# Changing a minibinder against a Caballeronia periplasmic protein

Target, a periplasmic protein from Caballeronia: MFSKTSRYVAAAFIGLSVGMGSAFAQSVPPMTAVMQQIQRVDLKQIHDQLNLAPNQEVQWQAALDAMRESHAAERMNADVMQQQTAAMLDKPILDLSALHAAHEKAVQQDAGLPEKSAKAWLTFYHGLNDAQKTIVSNALRPELAKIAQHAARPIDPRTGL

Starting binder: SILRYHIAMYVFSVIDKTDDDEEIEAALRNAARAVEMLEKAEANGGDPDLKEEVLLYLVRLNPDLIWFYLFYNPSDD

Predicted complex (target, then binder):
Amino acid sequence: MFSKTSRYVAAAFIGLSVGMGSAFAQSVPPMTAVMQQIQRVDLKQIHDQLNLAPNQEVQWQAALDAMRESHAAERMNADVMQQQTAAMLDKPILDLSALHAAHEKAVQQDAGLPEKSAKAWLTFYHGLNDAQKTIVSNALRPELAKIAQHAARPIDPRTGL
Amino acid sequence: SILRYHIAMYVFSVIDKTDDDEEIEAALRNAARAVEMLEKAEANGGDPDLKEEVLLYLVRLNPDLIWFYLFYNPSDD
């Protein structure tokens, strides 16, 4: 029933922020937490427990940098896609080819971001000895279990949860 | 919001992989649910627990987001 172009337009609308107060009143955190954000996995605690050797510390910093660069690039792609879509919606005649091209560009740019971060973390992890790998594994196991348990839940068709 | 970006990217990934109208319509319904959940989180002051539920739902839809989930900070979004 719907054309592929119409479905791309619908997906772009999902990407738009309703945004009226979304940038409102952002406080800058002033802290030493700059090298790691408050995250689901407590990177500061893991780092403290690992007692990294100097070569392992280099790989740890490289993984943090890759993760943060990948997250920043994703946010920039999200902002660009939102801006381009919003600008197109102001026109009386939609340029559907331009909207499709903007989506294709975002897909191509996003496709490598999770992999770049994952590869850097895997390089770091493979440089650890077995005791250190056990520490990382114990920190990650509860979060991976949450994912597995959520995937096993029946989806309630009324709520999607 | 970065979560909204990932909801859109999920739908685009399905559209790029298939021409099956039923699969695409299911993806749009899944995305609409995720948007509704995210709007509820935003209406509740960006509640981190509600944002976690959105993210777990997104990982279920797109497992490539596991690494994003592990390091996502709801307070930054």

Every structure and binding outcome here comes from computation, not from experimental measurement.

## Trial 1

Q: Is predicted binding damaged by giving the binder lysine in place of Tyr5, tyrosine in place of Phe12, methionine in place of Ile66 and valine in place of Phe71?

A: It is, severely, so the starting design remains the parent, the best design so far. In the parent's first helix, Tyr5 hydrogen-bonds to target Asp110 and Phe12 rests against target Tyr8, His103 and Val107. In its fourth, Ile66 meets target Ile147 and Phe71 meets target Leu43, Met67 and Trp121. The variant cannot be placed reliably, leaving the cause open.

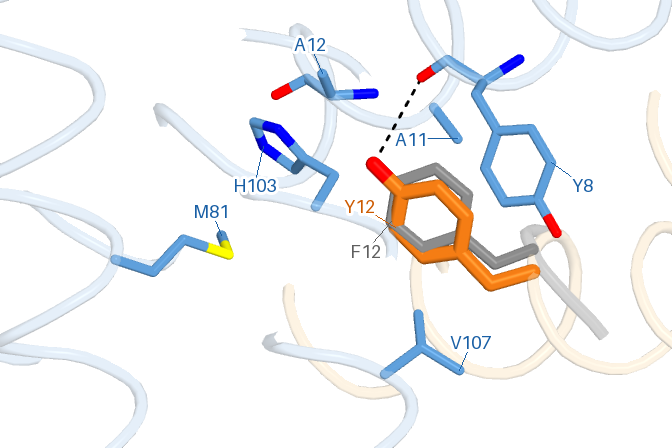
Tyrosine (orange) in place of Phe12 (gray), with target Tyr8, His103 and Val107 (blue). These views use one predicted model apiece and draw its polar contacts as dashes; only those that persist from model to model count as bonds in the text.

## Trial 2

Q: Do serine in place of Phe12, glutamine in place of Glu52, alanine in place of Leu56 and glutamate in place of Tyr69 weaken or strengthen modelled binding?

A: They weaken it greatly, and no dependable pose emerges. In the parent's third helix, Glu52 forms salt bridges with target Arg40 and Lys146, while Leu56 covers target Ile147. Losing that charge along with several large packing surfaces probably costs too much.

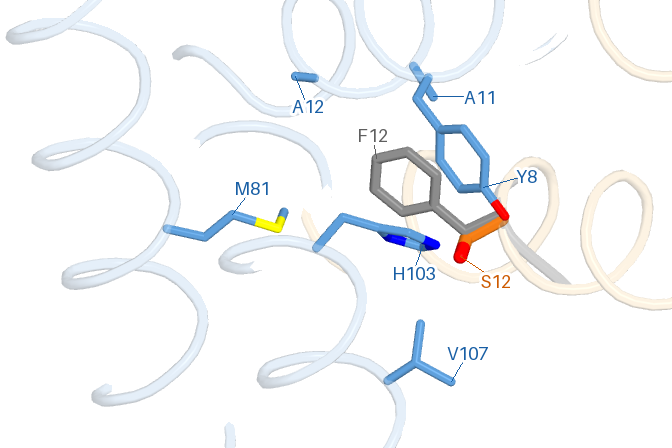
Serine in place of Phe12, laid onto the parent's pose beside target Tyr8, His103 and Val107.

## Trial 3

Q: Up, down or flat: predicted binding with phenylalanine in place of both Tyr5 and Tyr69, arginine in place of Glu39 and proline in place of Glu53?

A: Down, with an uncertain pose. Phenylalanine lacks the hydroxyl that lets these tyrosines bond to target Asp110 and Glu143. Proline cannot keep Glu53's salt bridge to target Arg153 and may distort the third helix. Binder Glu39 has no regular target partner to lose.

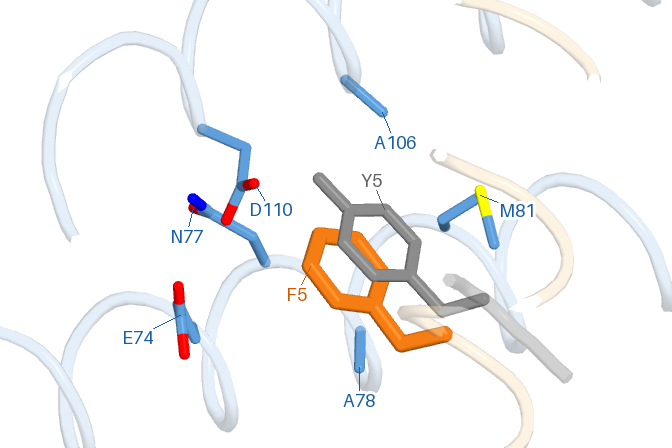
Phenylalanine in place of Tyr5, with target Asn77, Met81 and Asp110.

## Trial 4

Q: Are tyrosine in place of Glu52 and glutamate in place of Tyr69 expected to let the binder engage more strongly?

A: No, far less strongly. The model finds no convincing arrangement, but charge offers a possible explanation: the binder loses an acid beside target Arg40 and Lys146, and gains one where target Glu143 could repel it.

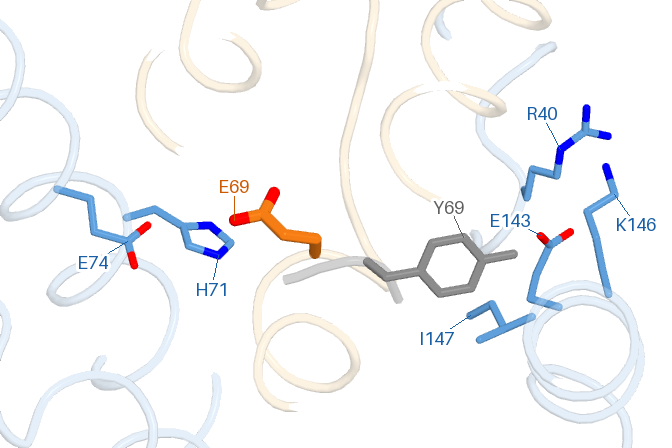
Glutamate in place of Tyr69, with target Arg40, Glu143 and Ile147.

## Trial 5

Q: How is the computed favourability of binding affected by tyrosine in place of His6 and phenylalanine in place of Pro74?

A: It goes down. In the parent, first-helix His6 only grazes target Glu74, and loop residue Pro74 makes no lasting contact. With the variant's placement unresolved, the contacts do not explain the decline.

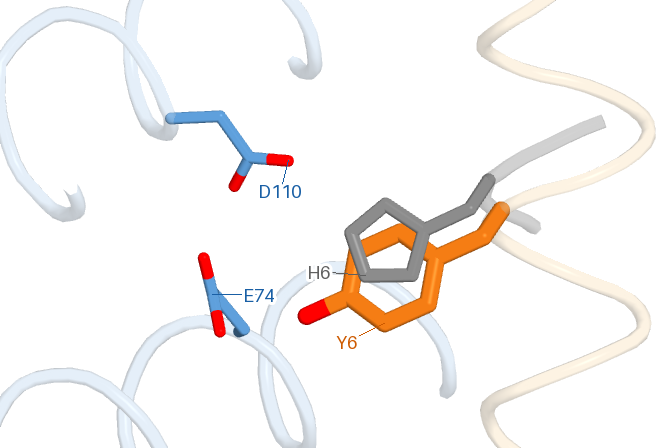
Tyrosine in place of His6, with target Glu74 and Asp110.

## Trial 6

Q: Do aspartate in place of Asn73 and tyrosine in place of Pro74 damage predicted binding?

A: They don't; it improves greatly, and this variant becomes the parent. The binder's final loop now settles along a target loop that Asn73 only skims. Asp73 lies against target Gln37 and Gln39 and hydrogen-bonds to the backbone of target Ile38. Tyr74 pairs backbone to backbone with that isoleucine and also leans on target Arg40. Unlike proline, tyrosine has a backbone NH to donate, which may help, though neither change is tested alone. Binder Asp49 also gains a salt bridge to target Arg40.

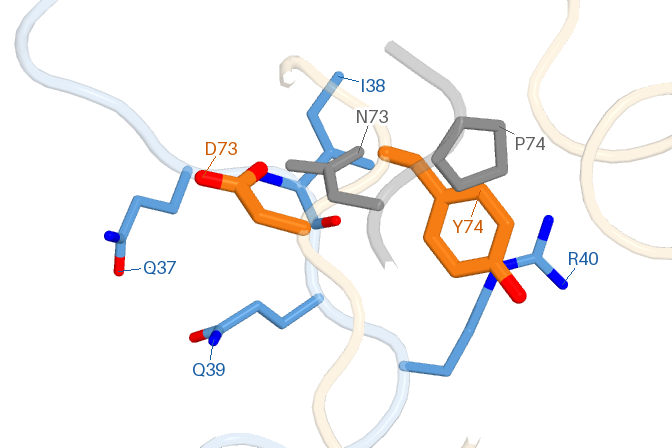
Aspartate in place of Asn73 and tyrosine in place of Pro74, with target Gln37 through Arg40.

## Trial 7

Q: Does lysine in place of both Ile2 and Asp49 weaken or strengthen modelled binding?

A: It weakens it sharply. First-helix Ile2 rests on target Glu74, whereas Lys2 meets target His71 and sits close to the positive Arg75. Third-helix Lys49 gives up the salt bridge to target Arg40, and the binder shifts. Both sites appear ill suited to positive charge.

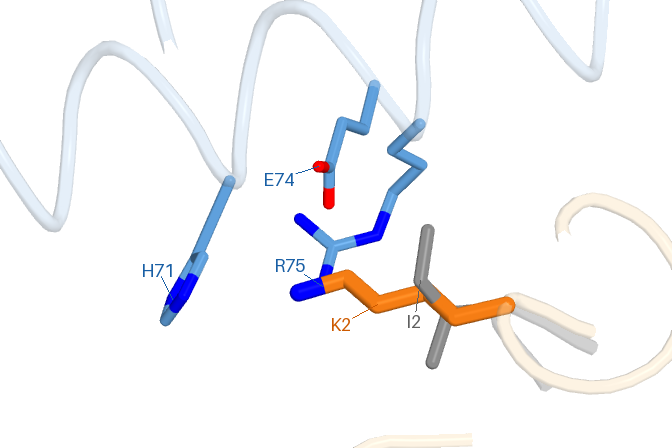
Lysine in place of Ile2, with target His71, Glu74 and Arg75.

## Trial 8

Q: Up, down or flat: expected binding with isoleucine in place of Phe12, phenylalanine in place of Trp67 and aspartate in place of both Pro48 and Tyr74?

A: Far down. Binder Ile12 and Phe67 keep their predecessors' partners, and Asp48 stays peripheral. Asp74, however, touches target Gln37 instead of Ile38 and Arg40, losing the backbone pairing, and binder Asp49 loses its salt bridge. The loosened loop is a plausible contributor.

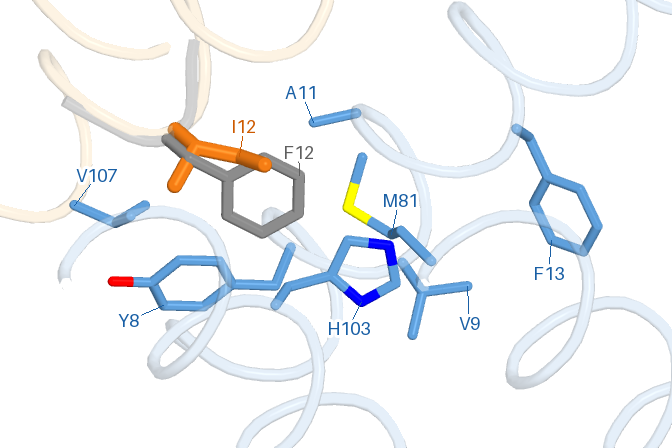
Isoleucine in place of Phe12, with target Tyr8, His103 and Val107.

## Trial 9

Q: Are tyrosine in place of Arg4, glycine in place of Tyr5, isoleucine in place of Phe68 and phenylalanine in place of Leu70 predicted to tighten the binder's hold?

A: No, it becomes much weaker. Gly5 forfeits hydrogen bonds to target Asn77 and Asp110 and may destabilize the first helix. Tyr4 loses arginine's bond to the backbone of target Gly19. In the fourth helix, Ile68 trades target His71 for Pro114, and Phe70 no longer contacts target Leu144.

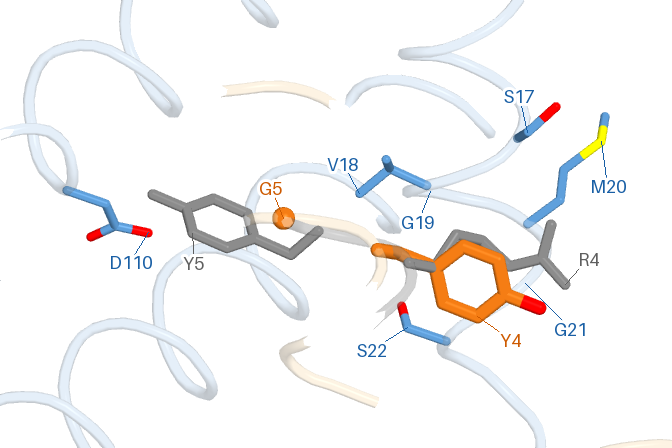
Tyrosine in place of Arg4 and glycine in place of Tyr5, with target Val18, Gly19 and Asp110.

## Trial 10

Q: How do glutamine in place of Arg33 and isoleucine in place of Phe71 affect the computed favourability of binding?

A: It drops steeply. Ile71 still reaches target Leu43 and Met67 but not Val41, Trp121 or Leu140, suggesting that it underfills this hydrophobic pocket. Second-helix Gln33 also loses contact with target Thr159, so the cost may be shared.

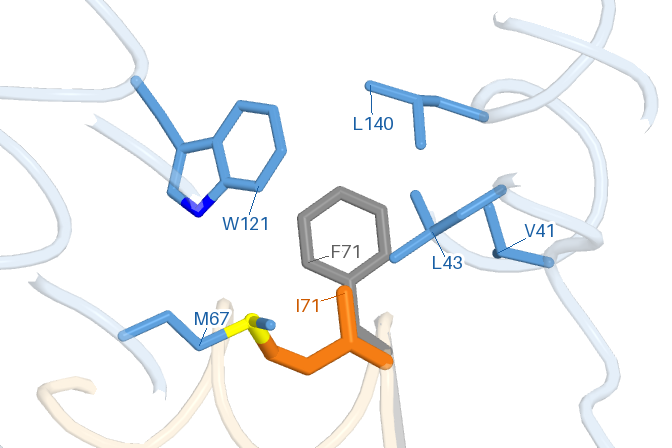
Isoleucine in place of Phe71, with target Val41, Leu43, Met67, Trp121 and Leu140.

## Trial 11

Q: Is predicted binding harmed by histidine in place of Tyr5, leucine in place of both Ile24 and Arg33, and alanine in place of Asp73?

A: It is, badly, and the pose is indeterminate. Histidine may be too short to reproduce Tyr5's bonds to target Asn77 and Asp110, and alanine's side chain cannot hydrogen-bond to target Ile38. The parent's Arg33 touches target Thr159, while its Ile24 has no consistent partner.

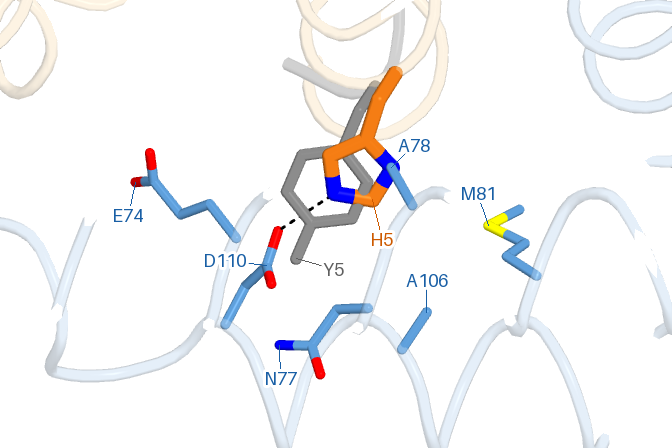
Histidine in place of Tyr5, with target Glu74, Asn77 and Asp110.

## Trial 12

Q: Do methionine in place of both Phe12 and Ile66, tyrosine in place of Glu52 and glutamate in place of Asp64 weaken or strengthen modelled binding?

A: They weaken it greatly. Met12 spreads further across the target and Met66 retains target Ile147, but the binder moves. Tyr52 loses the salt bridges to target Arg40 and Lys146, while Glu64 approaches the like-charged target Glu115. Poorer charge matching may outweigh the extra packing.

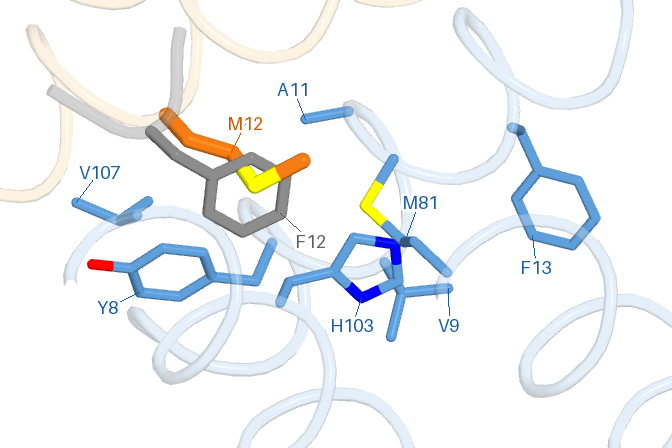
Methionine in place of Phe12, with target Tyr8, Met81, His103 and Val107.

## Trial 13

Q: Up, down or flat: predicted binding with isoleucine in place of Gly46, lysine in place of Pro48, histidine in place of Tyr69 and tyrosine in place of Leu70?

A: Far down, without a trustworthy pose. Judging from the parent, Tyr70 may crowd target Leu140 and Leu144, His69 may bond less well to target Glu143, and Lys48 may repel target Arg40. Binder Gly46 lies in a loop without stable target contact.

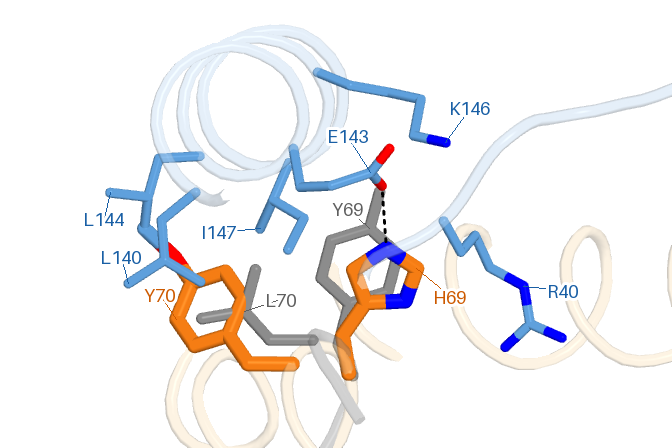
Tyrosine in place of Leu70 and histidine in place of Tyr69, with target Leu140, Glu143 and Leu144.

## Trial 14

Q: Will leucine in place of both Met9 and Asp49, glutamate in place of Leu56 and lysine in place of Phe71 give stronger modelled engagement?

A: No, much weaker, and the binder finds no reliable position. Charges replace nonpolar side chains facing target Ile147 and the Trp121 pocket, where shedding their water is probably costly. Leu49 cannot form a salt bridge with target Arg40, and Leu9 may alter packing near target Val107.

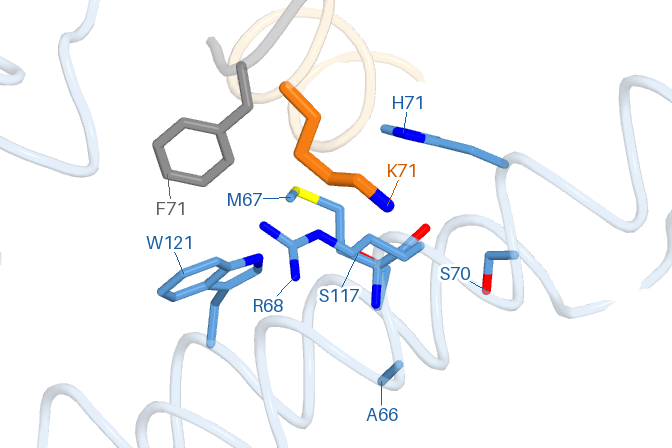
Lysine in place of Phe71, laid onto the parent's pose beside target Met67 and Trp121.

## Trial 15

Q: What happens to the computed favourability of binding with asparagine in place of Arg33 and isoleucine in place of Tyr72?

A: It falls a long way. Asn33 lets go of target Thr159. Loop residue Tyr72 brushes target Ile38 and Gln39, whereas Ile72 meets target Met67 and His71. The binder repositions and loses Asp49's salt bridge to target Arg40, so the new contacts seem not to repay those displaced.

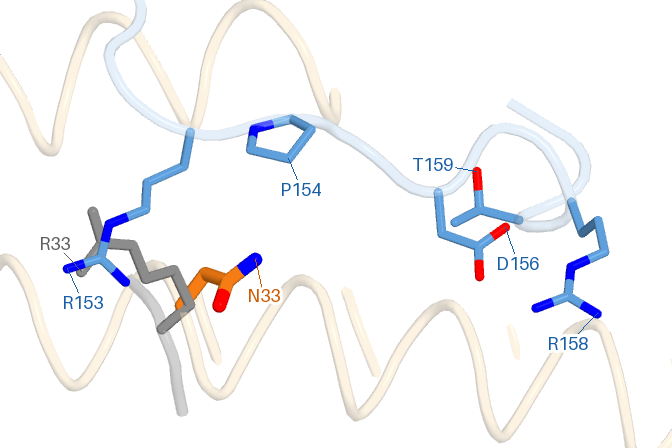
Asparagine in place of Arg33, with target Arg153, Pro154 and Thr159.

## Trial 16

Q: Does predicted binding suffer with glutamine in place of Met9, arginine in place of Asn30, aspartate in place of Arg33 and glutamate in place of Ala43?

A: It doesn't; it improves, and all four changes pass into the new parent. Where Asn30 hardly reaches the target's tail, Arg30 bonds to the backbone of target Thr159 and lies against Leu161. Its second-helix neighbour Asp33 exchanges target Thr159 for a salt bridge with Arg158, despite the nearby acidic Asp156. These gains plausibly offset Gln9's reduced packing around target Val107. Binder Glu43, like the alanine it replaces, stays off the interface.

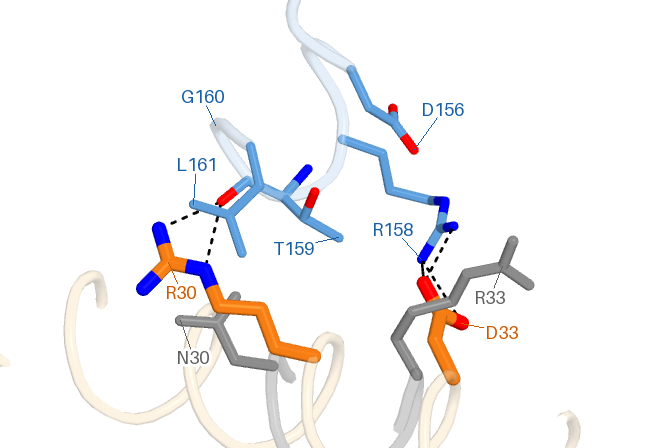
Aspartate in place of Arg33 and arginine in place of Asn30, with target Asp156, Arg158, Thr159 and Leu161.

## Trial 17

Q: Do asparagine in place of Asp73 and leucine in place of Tyr74 weaken or strengthen expected binding?

A: They weaken it severely. Asn73 only skims target Gln39, and Leu74 keeps target Arg40 but loses both packing and backbone pairing with Ile38. Binder Pro48 and Asp49 also lose their bonds to target Arg40. Leucine has a backbone NH too, so merely removing proline seems insufficient to secure this loop.

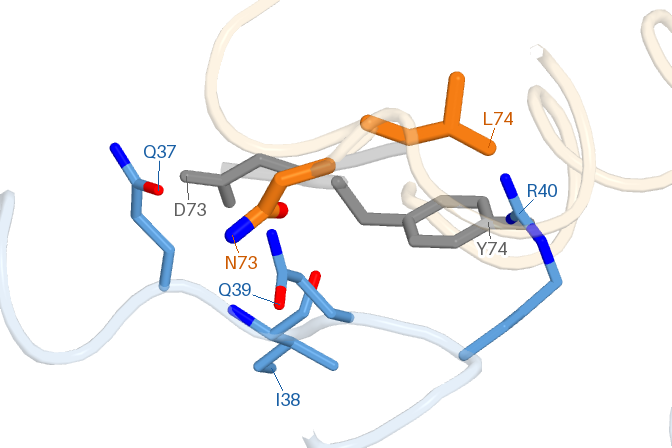
Asparagine in place of Asp73 and leucine in place of Tyr74, with target Gln37 through Arg40.

## Trial 18

Q: Up, down or flat: modelled binding with alanine in place of both Ile2 and Glu52?

A: Far down. Ala2 loses isoleucine's contact with target Glu74 and Arg75. Ala52 touches target Arg40 but cannot form salt bridges with it or Lys146, and binder Glu53 parts from target Arg153. Lost packing and lost charge pairing may both contribute.

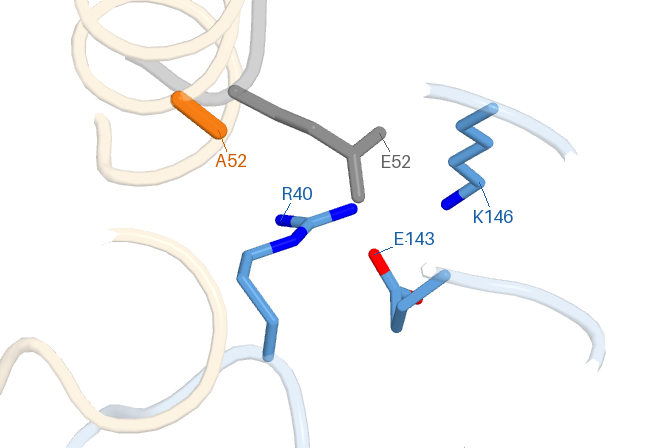
Alanine in place of Glu52, with target Arg40, Glu143 and Lys146.

## What this target wants

The best design carries the changes from trials 6 and 16 and is predicted to bind far better than the start, with a confidently modelled interface.

Final binder: SILRYHIAQYVFSVIDKTDDDEEIEAALRRAADAVEMLEKAEENGGDPDLKEEVLLYLVRLNPDLIWFYLFYDYSDD

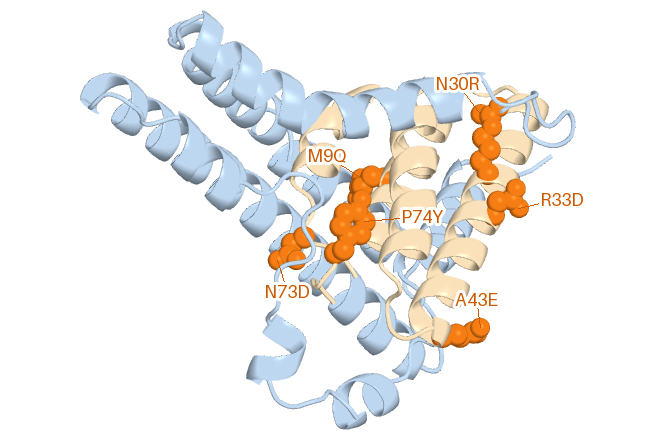
The final complex, with the target pale blue, the binder pale orange and side chains that differ from the start as orange spheres.

The predictions favor large nonpolar side chains against the target's helices: binder Trp67 and Phe71 around target Trp121, Leu70 against target Leu140 and Leu144, Leu56 and Ile66 on target Ile147, and Phe12 beside target Tyr8 and His103. Tyrosines at binder positions 5 and 69 combine packing with hydrogen bonds to target Asp110 and Glu143.

They also favor acids at binder positions 49, 52 and 53, facing target Arg40, Lys146 and Arg153. Both improvements add contacts with target loops: binder Asp73 with Tyr74 along target Ile38 to Arg40, and binder Arg30 with Asp33 along the target's tail.

Designs fare worse in the predictions when they shrink the binder's aromatic anchors, put charge at its positions 56, 69 or 71, remove its Glu52, or bring lysine near target Arg40 or Arg75. Because every trial combines changes, these preferences for individual positions remain inferences.